Side-chain replacements in a minibinder against a PTS EIIA domain protein

The target was a PTS EIIA type-2 domain-containing protein from Enterobacterales.

Target sequence: MQLNSLLDARLLHLHQAPLQRDVLFRQIAGQLLSEELVTESYADALIAREQDHPTAMPLETMGVAIPHVDIEHIRQPKLVVVTCPEGIEFYQAEDPELTMRVQVIFFLLLNEKDAHLEFLMKLISLFQKTDEMNQLLSSASREAVMQLLANNLA

Starting binder sequence: QIEIESVRVYYFPFSDYTYIIVIIRVKYDGERYILIFTFERDDDDNIYLAEVIALDADGNQLYEIEFN

Here is the predicted structure of the unmutated complex.
């Protein structure tokens, strides 16, 4: 799979106002369904997966999350990125009884097992680059964010 | 000599397998590195090492070793 084919400027939602997690998930799922990128089962699967297996991770200067579903819910592989400087409350991956604020959310729309490993490793590596992550969160430019993502994920 | 400064473990599950990601921050001869080990737990509960990545303190990749 070509990793840069996952990137789509229409799937960048920069500096969003804070929402409850599941409200955001349903809004994103609605966009993805209307663009025929996911099946009708995607929204419920996404919410259930995050509830059962939280993905929020604390980084040095921010929180991130990587909500995902099994391949059966994905029609076309894509990456959705949401930034919210005020943060959205998620449960923590390391301790699901605790919450944290998440400022950058990566919705992974992957439909092949090997693509999951390859992309996840690139994403985890990006998380270790504090300056890159700070630039990602602070940027209001779709073009700048697309370039940053292409440089680190493609 | 290696000094382990932190270890974090994350589970990334799917219905038929789980990736287990272990991030280890180390100090070796005065320099800091980040080691990322990814294991796959298959549907028979066997756990295999899938990949190891070594990063410098700024997150730049130094080495990558892929397994089975």
């Amino acid at each position: 799979m070509q990793l840069n084919s996952l990137l789509d400027a229409r799937l960048l939602h920069l500096h969003q106002a804070p929402l409850q997690r599941d409200v955001l998930f349903r809004q994103i799922a609605g966009q993805l369904l209307s663009e025929e990128l996911v099946t009708e089962s995607y929204a419920d699967a996404l919410i259930a997966r995050e509830q059962d297996h939280p993905t929020a991770m604390p980084l040095e200067t921010m929180g991130v999350a990587i909500p995902h579903v099994d391949i059966e819910h994905i029609r076309q592989p894509k990456l959705v990125v949401v930034t919210c400087p005020e943060g959205i409350e998620f449960y923590q991956a390391e301790d699901p009884e605790l919450t944290m604020r998440v400022q950058v959310i990566f919705f992974l729309l992957l439909n092949e097992k090997d693509a999951h490993l390859e992309f996840l490793m690139k994403l985890i590596s990006l998380f270790q680059k504090t300056d890159e992550m700070n630039q990602l969160l602070s940027s209001a430019s779709r073009e700048a964010v697309m370039q940053l993502l292409a440089n680190n994920l493609a | 000599q290696i000094e382990i400064e932190s270890v974090r473990v994350y589970y990334f599950p799917f219905s038929d397998y789980t990736y287990i990601i272990v991030i280890i921050r180390v100090k070796y001869d005065g320099e800091r590195y980040i080691l990322i080990f990814t294991f796959e737990r298959d549907d028979d509960d066997n756990i295999y090492l899938a990949e190891v990545i070594a990063l410098d303190a700024d997150g730049n990749q130094l080495y990558e070793i892929e397994f089975n």

All structures and binding outcomes described here were predicted by a model, and none was measured.

The first trial made the binder replacement F14->H, and predicted binding was greatly reduced. On strand 1, phenylalanine had rested against target H68, V69 and H116, whereas histidine kept only H116. Nearby hydrogen bonds from binder P13 to target H68 and binder S15 to target D70 also disappeared, suggesting that the larger, nonpolar ring had steadied this whole stretch.

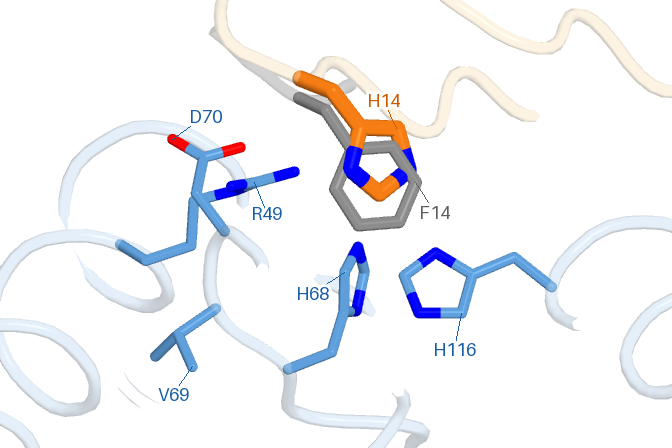
F14->H beside target H68, V69 and H116, with the old side chain gray, the new one orange and target residues blue. These views use one predicted model apiece and draw its polar contacts as dashes; the text follows the consensus of the predictions, so the two can differ.

R8->H, also on strand 1, left predicted binding essentially unchanged. A salt bridge to target E94 gave way to hydrogen bonding and packing with the same glutamate, which may have compensated. The working design kept R8.

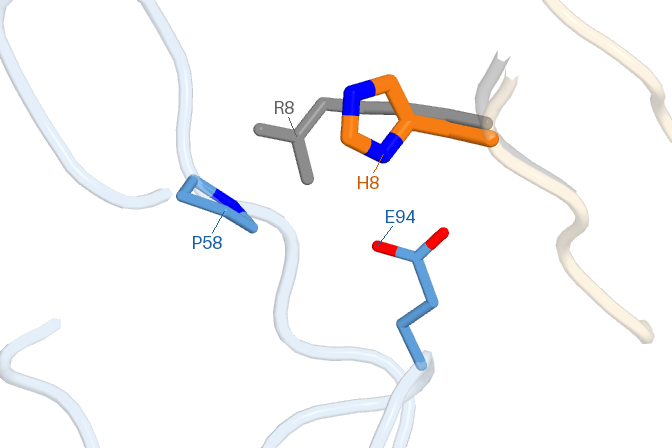
R8->H near target P58 and E94.

With Y19->W on strand 2, predicted binding was again about the same. Tryptophan lost tyrosine's hydrogen bond to the target K113 backbone and its contact with H116, but lay against K113, L117 and L120. Either aromatic ring seemed able to cover this patch, and Y19 stayed.

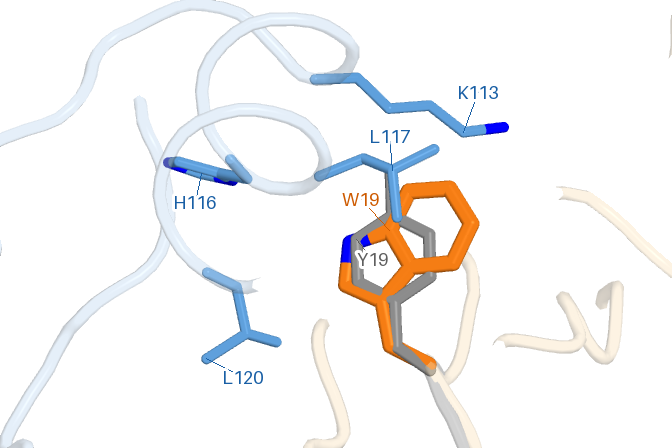
Y19->W among target K113, H116, L117 and L120.

Trial 4, I36->K, sharply reduced predicted binding. From strand 3, isoleucine had touched M121 and I124 on a target helix; with lysine, the binder could not be placed reliably. Burying a charge against those nonpolar residues was probably costly.

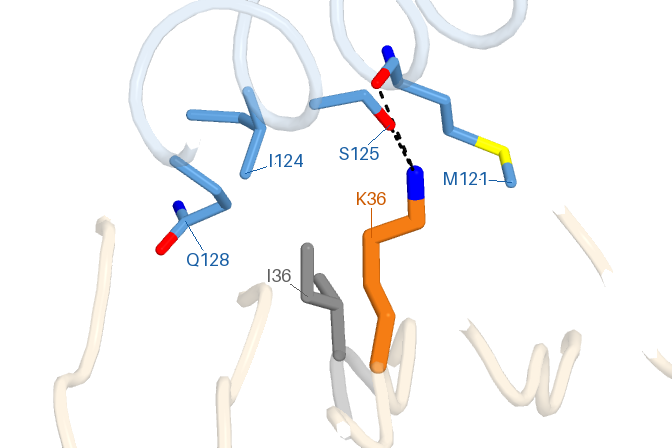
I36->K with target M121, I124, S125 and Q128.

V9->D made little difference to predicted binding and was not retained. This strand 1 valine had only grazed target E94, and aspartate made no lasting contact, so there was apparently little to lose.

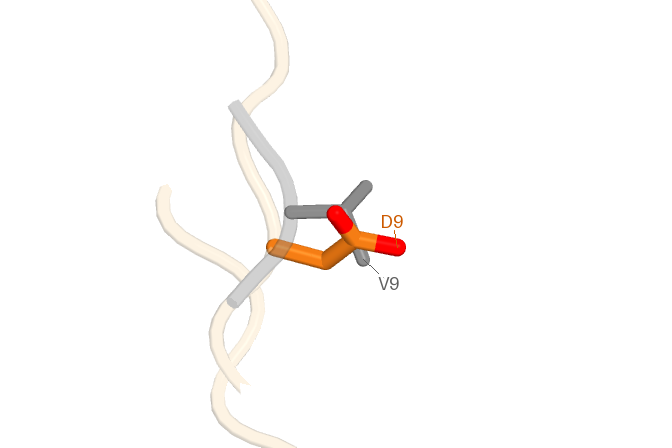
V9->D, with no target residue near enough to be drawn.

Trial 6 combined R8->N, F14->Q, I23->D and R25->N, and predicted binding fell steeply. No dependable bound arrangement emerged. The original residues on strands 1 and 2 had engaged target E94, the H68 patch, I124 and Q128, respectively. Making nonpolar contact residues polar was a plausible cause, though no single replacement could be blamed.

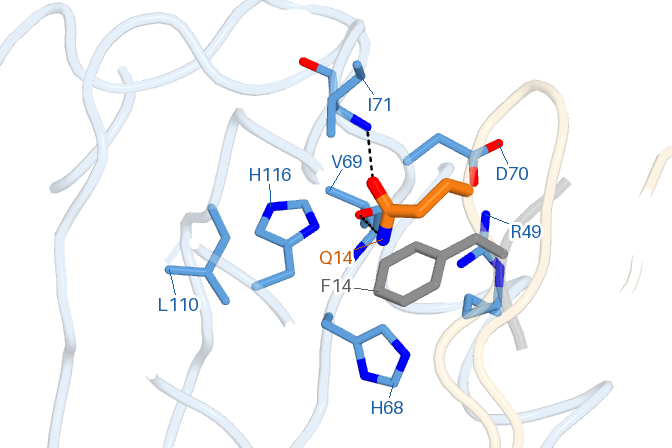
F14->Q with target H68, V69 and H116.

Together, F12->I, P13->Y, S15->E and I36->T reduced predicted binding. Binder positions 12 and 13 kept their partners, but the new loop glutamate sat near target D70 and E72, where like charges could repel. Threonine at 36 also lost target I124, so charge and packing may both have contributed.

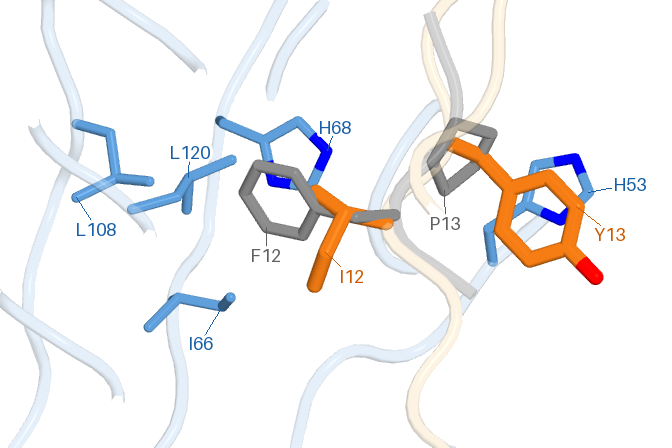
F12->I and P13->Y near target H53, I66, H68 and L120.

Trial 8 introduced I36->W, and predicted binding was much reduced. Tryptophan still met target M121 and I124 and added S125. Elsewhere, however, binder R8 and Y10 lost target E94, Y10 picked up target I124 and Q128, and binder I34 lost Q128. The bulky ring seemingly shifted how the sheet sat on the target.

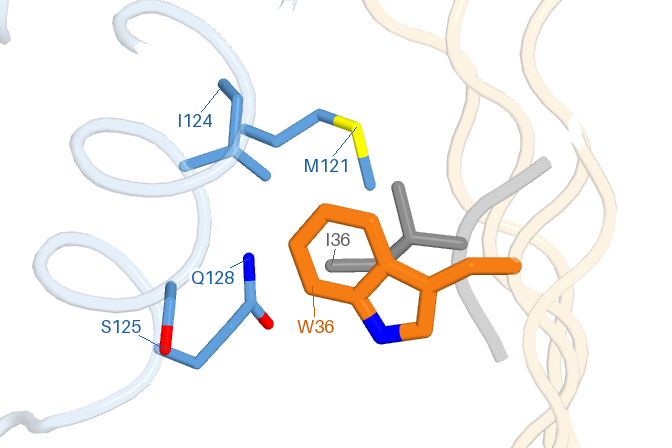
I36->W beside target M121, I124, S125 and Q128.

P13->V improved predicted binding and entered the working design. Like proline, valine touched target H53 and made backbone hydrogen bonds to target R49 and H68, so the contacts did not explain the gain. Valine generally suits a beta strand better than proline, which may have helped strand 1.

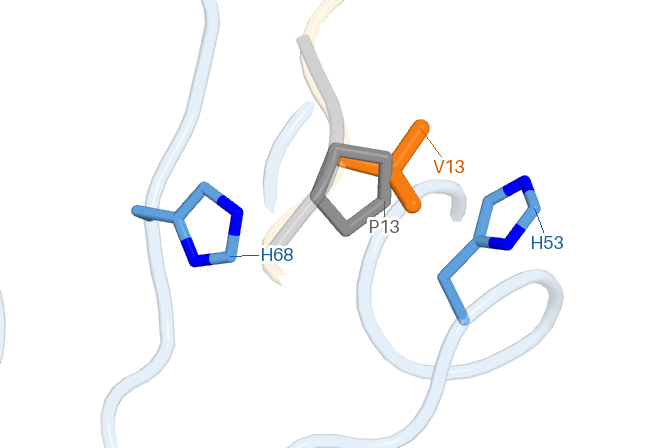
P13->V next to target H53 and H68.

In trial 10, F14->V strongly reduced predicted binding relative to the new working design. As histidine had, valine kept target H116 but lost H68 and V69, and a hydrogen bond from binder S15 to target D70 vanished. Being nonpolar was apparently insufficient without the size and shape of phenylalanine.

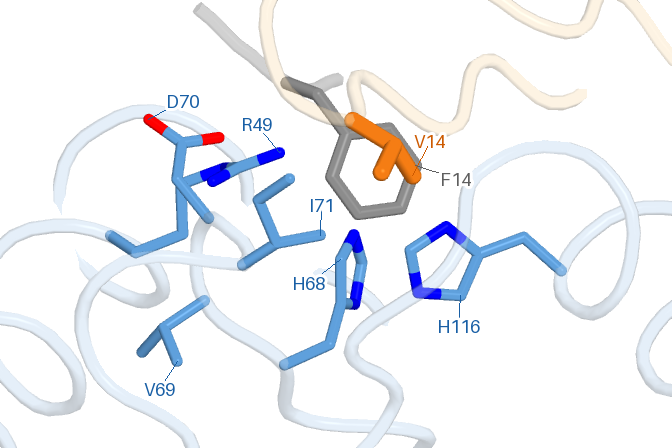
F14->V with target H68, V69, D70 and H116.

After S15->T, Y19->Q, I36->V and N60->K, predicted binding was far lower. Threonine kept the hydrogen bonds to target D70 and added R49, while binder loop position 60 had hardly any contact to lose. Likelier causes were glutamine, which only brushed target K113, L117 and L120, and valine, which fell short of target I124.

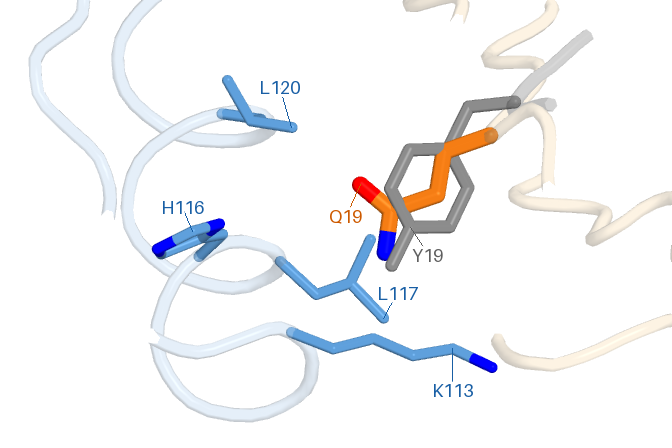
Y19->Q near target K113, H116, L117 and L120.

Trial 12 brought together R8->P, I23->K, E51->Q and I53->F, greatly reducing predicted binding. Proline removed the salt bridge to target E94, lysine gave up target I124, and binder R25 and I34 lost target Q128. On strand 4, both new residues still met target M121, which suggested that the trouble lay more in strands 1 and 2.

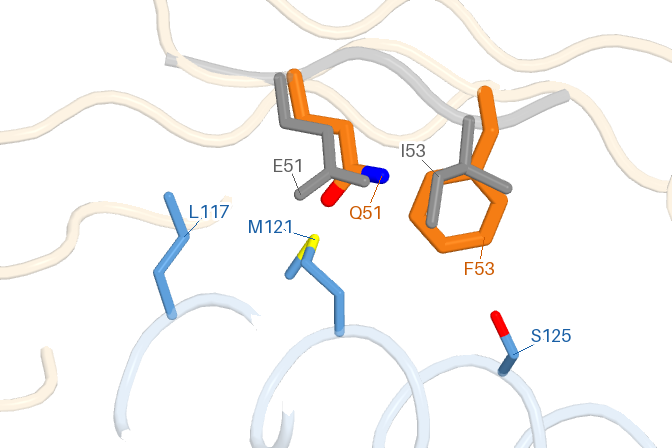
I53->F and E51->Q with target L117, M121 and S125.

A50->N, on strand 4, left predicted binding about level. Asparagine rested against target L117, which alanine had scarcely reached, but the closer contact brought no clear benefit and was not carried forward.

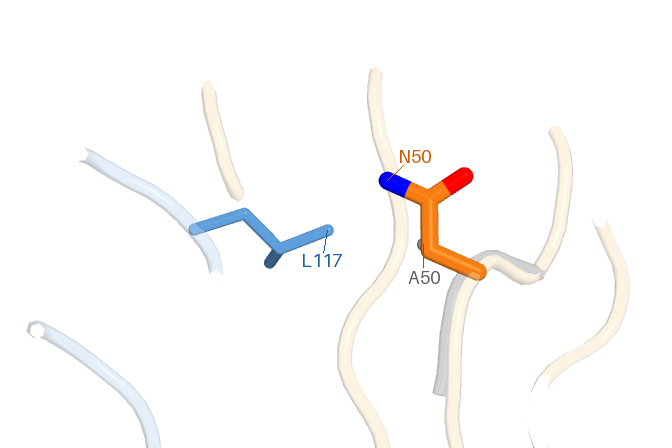
A50->N beside target L117.

With E40->S, predicted binding was practically unchanged. The salt bridge from strand 3 to target K113 disappeared, while binder F12 gained contact with target L108. The ion pair may have contributed little, as is common when water competes for the charges. The working design retained E40.

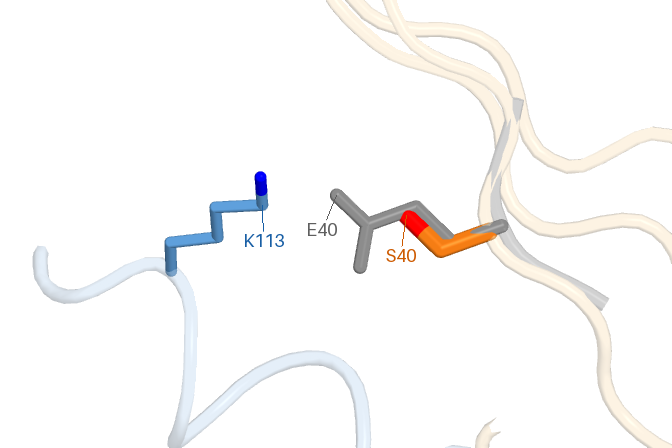
E40->S with target K113.

Trial 15 made the replacements R8->Q, S15->L, I23->M and L55->V, and predicted binding was severely reduced. The old residues had contacted target E94, D70, I124, S125 and Q128, but the variant's position on the target was uncertain. Leucine's side chain cannot hydrogen-bond to target D70, one of several possible reasons.

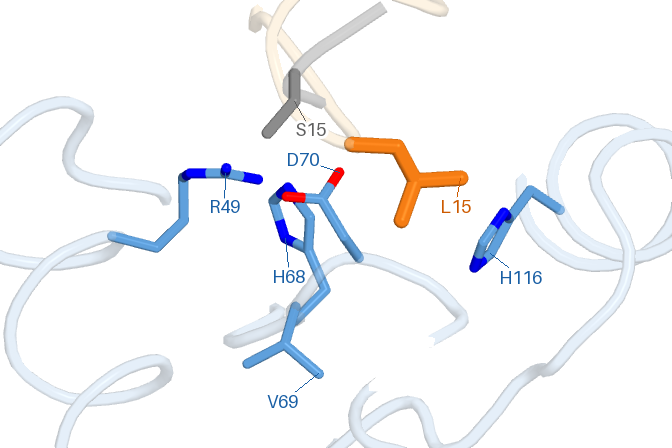
S15->L laid onto the earlier design's pose, with target R49, H68, V69 and D70.

S15->G alone caused a large reduction in predicted binding. The backbone hydrogen bond to target D70 survived, but the side-chain bond was gone, and binder F14 and E40 lost target V69 and K113, respectively. Both the missing hydroxyl and glycine's flexibility could have loosened the loop.

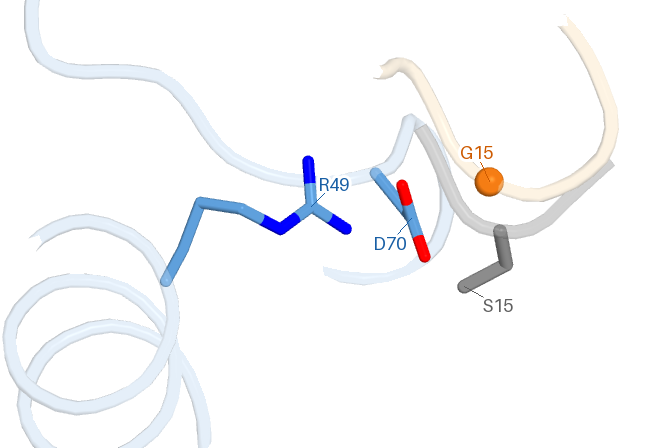
S15->G near target R49 and D70.

In trial 17, V7->S, F14->L, T38->V and E51->N lowered predicted binding greatly. Binder position 7 stayed clear of the target, 51 kept target M121, and 38 lost target L117. Leucine at 14 held only target H116, and hydrogen bonds from binder S15, Y17 and Y19 were lost. The resemblance to the single F14 replacements made leucine the main suspect.

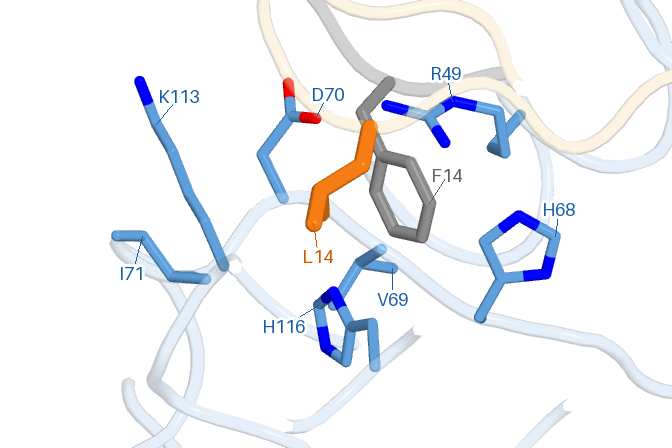
F14->L with target H68, V69, D70 and H116.

The combination of V9->A, R25->T, I36->L and T38->W reduced predicted binding. Tryptophan spread across target L117, L120, M121 and I124, yet position 25 lost its hydrogen bond to target Q128 and position 36 lost M121. Binder F14 and I21 also parted from target V69 and L120, respectively. The added bulk may have come at the expense of existing packing.

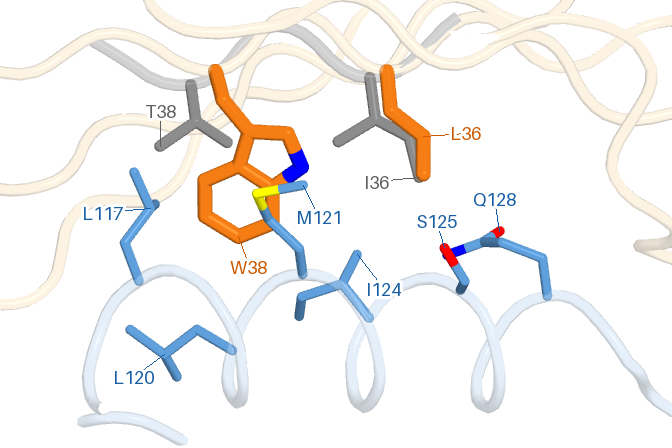
T38->W and I36->L beside target L117, L120, M121 and I124.

Trial 19 combined S15->T, T38->A, A50->R and E51->Q, and predicted binding improved. Arginine formed a new salt bridge with target D114 and lay against L117, suiting a side chain with a charged tip and a nonpolar stem. Threonine preserved the hydrogen bonds to target D70. Alanine and glutamine both touched target M121, although position 38 lost L117. The salt bridge was a plausible source of the gain, but it was not tested alone. All four replacements joined the working design.

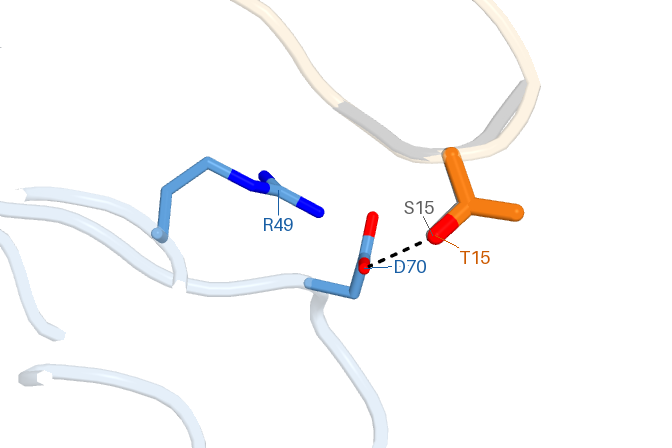
S15->T near target R49 and D70.

This was the best design overall. It carried P13->V, S15->T, T38->A, A50->R and E51->Q, its interface was modelled with confidence, and its predicted binding was greatly improved over the start.

Final binder sequence: QIEIESVRVYYFVFTDYTYIIVIIRVKYDGERYILIFAFERDDDDNIYLRQVIALDADGNQLYEIEFN

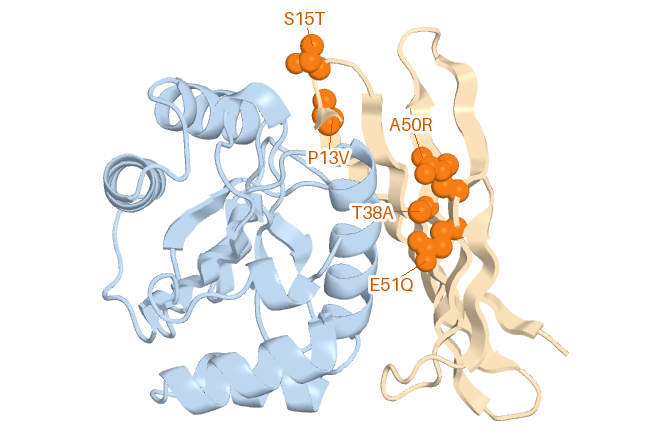
The whole final complex, with the target pale blue, the binder pale orange and side chains that differ from the start as orange spheres.

Around target H68 and D70, the predictions favored a binder with valine at 13, phenylalanine at 14 and a small hydroxyl side chain, serine or threonine, at 15. Along the target helix from K113 to Q128, they favored an aromatic ring at binder position 19 and isoleucine at 36, within a nonpolar surface that included binder I21, I23 and I53. Arginine at 50, facing target D114, was favored as part of a group with T15, A38 and Q51. The salt bridges from binder R8 and E40 could each be given up with little predicted effect.

The changes to avoid, according to the predictions, were smaller or more polar residues at 14, loss of the hydroxyl at 15, and charge or great bulk at 36. Charged residues at 23 also looked unfavorable, although they appeared only alongside other replacements.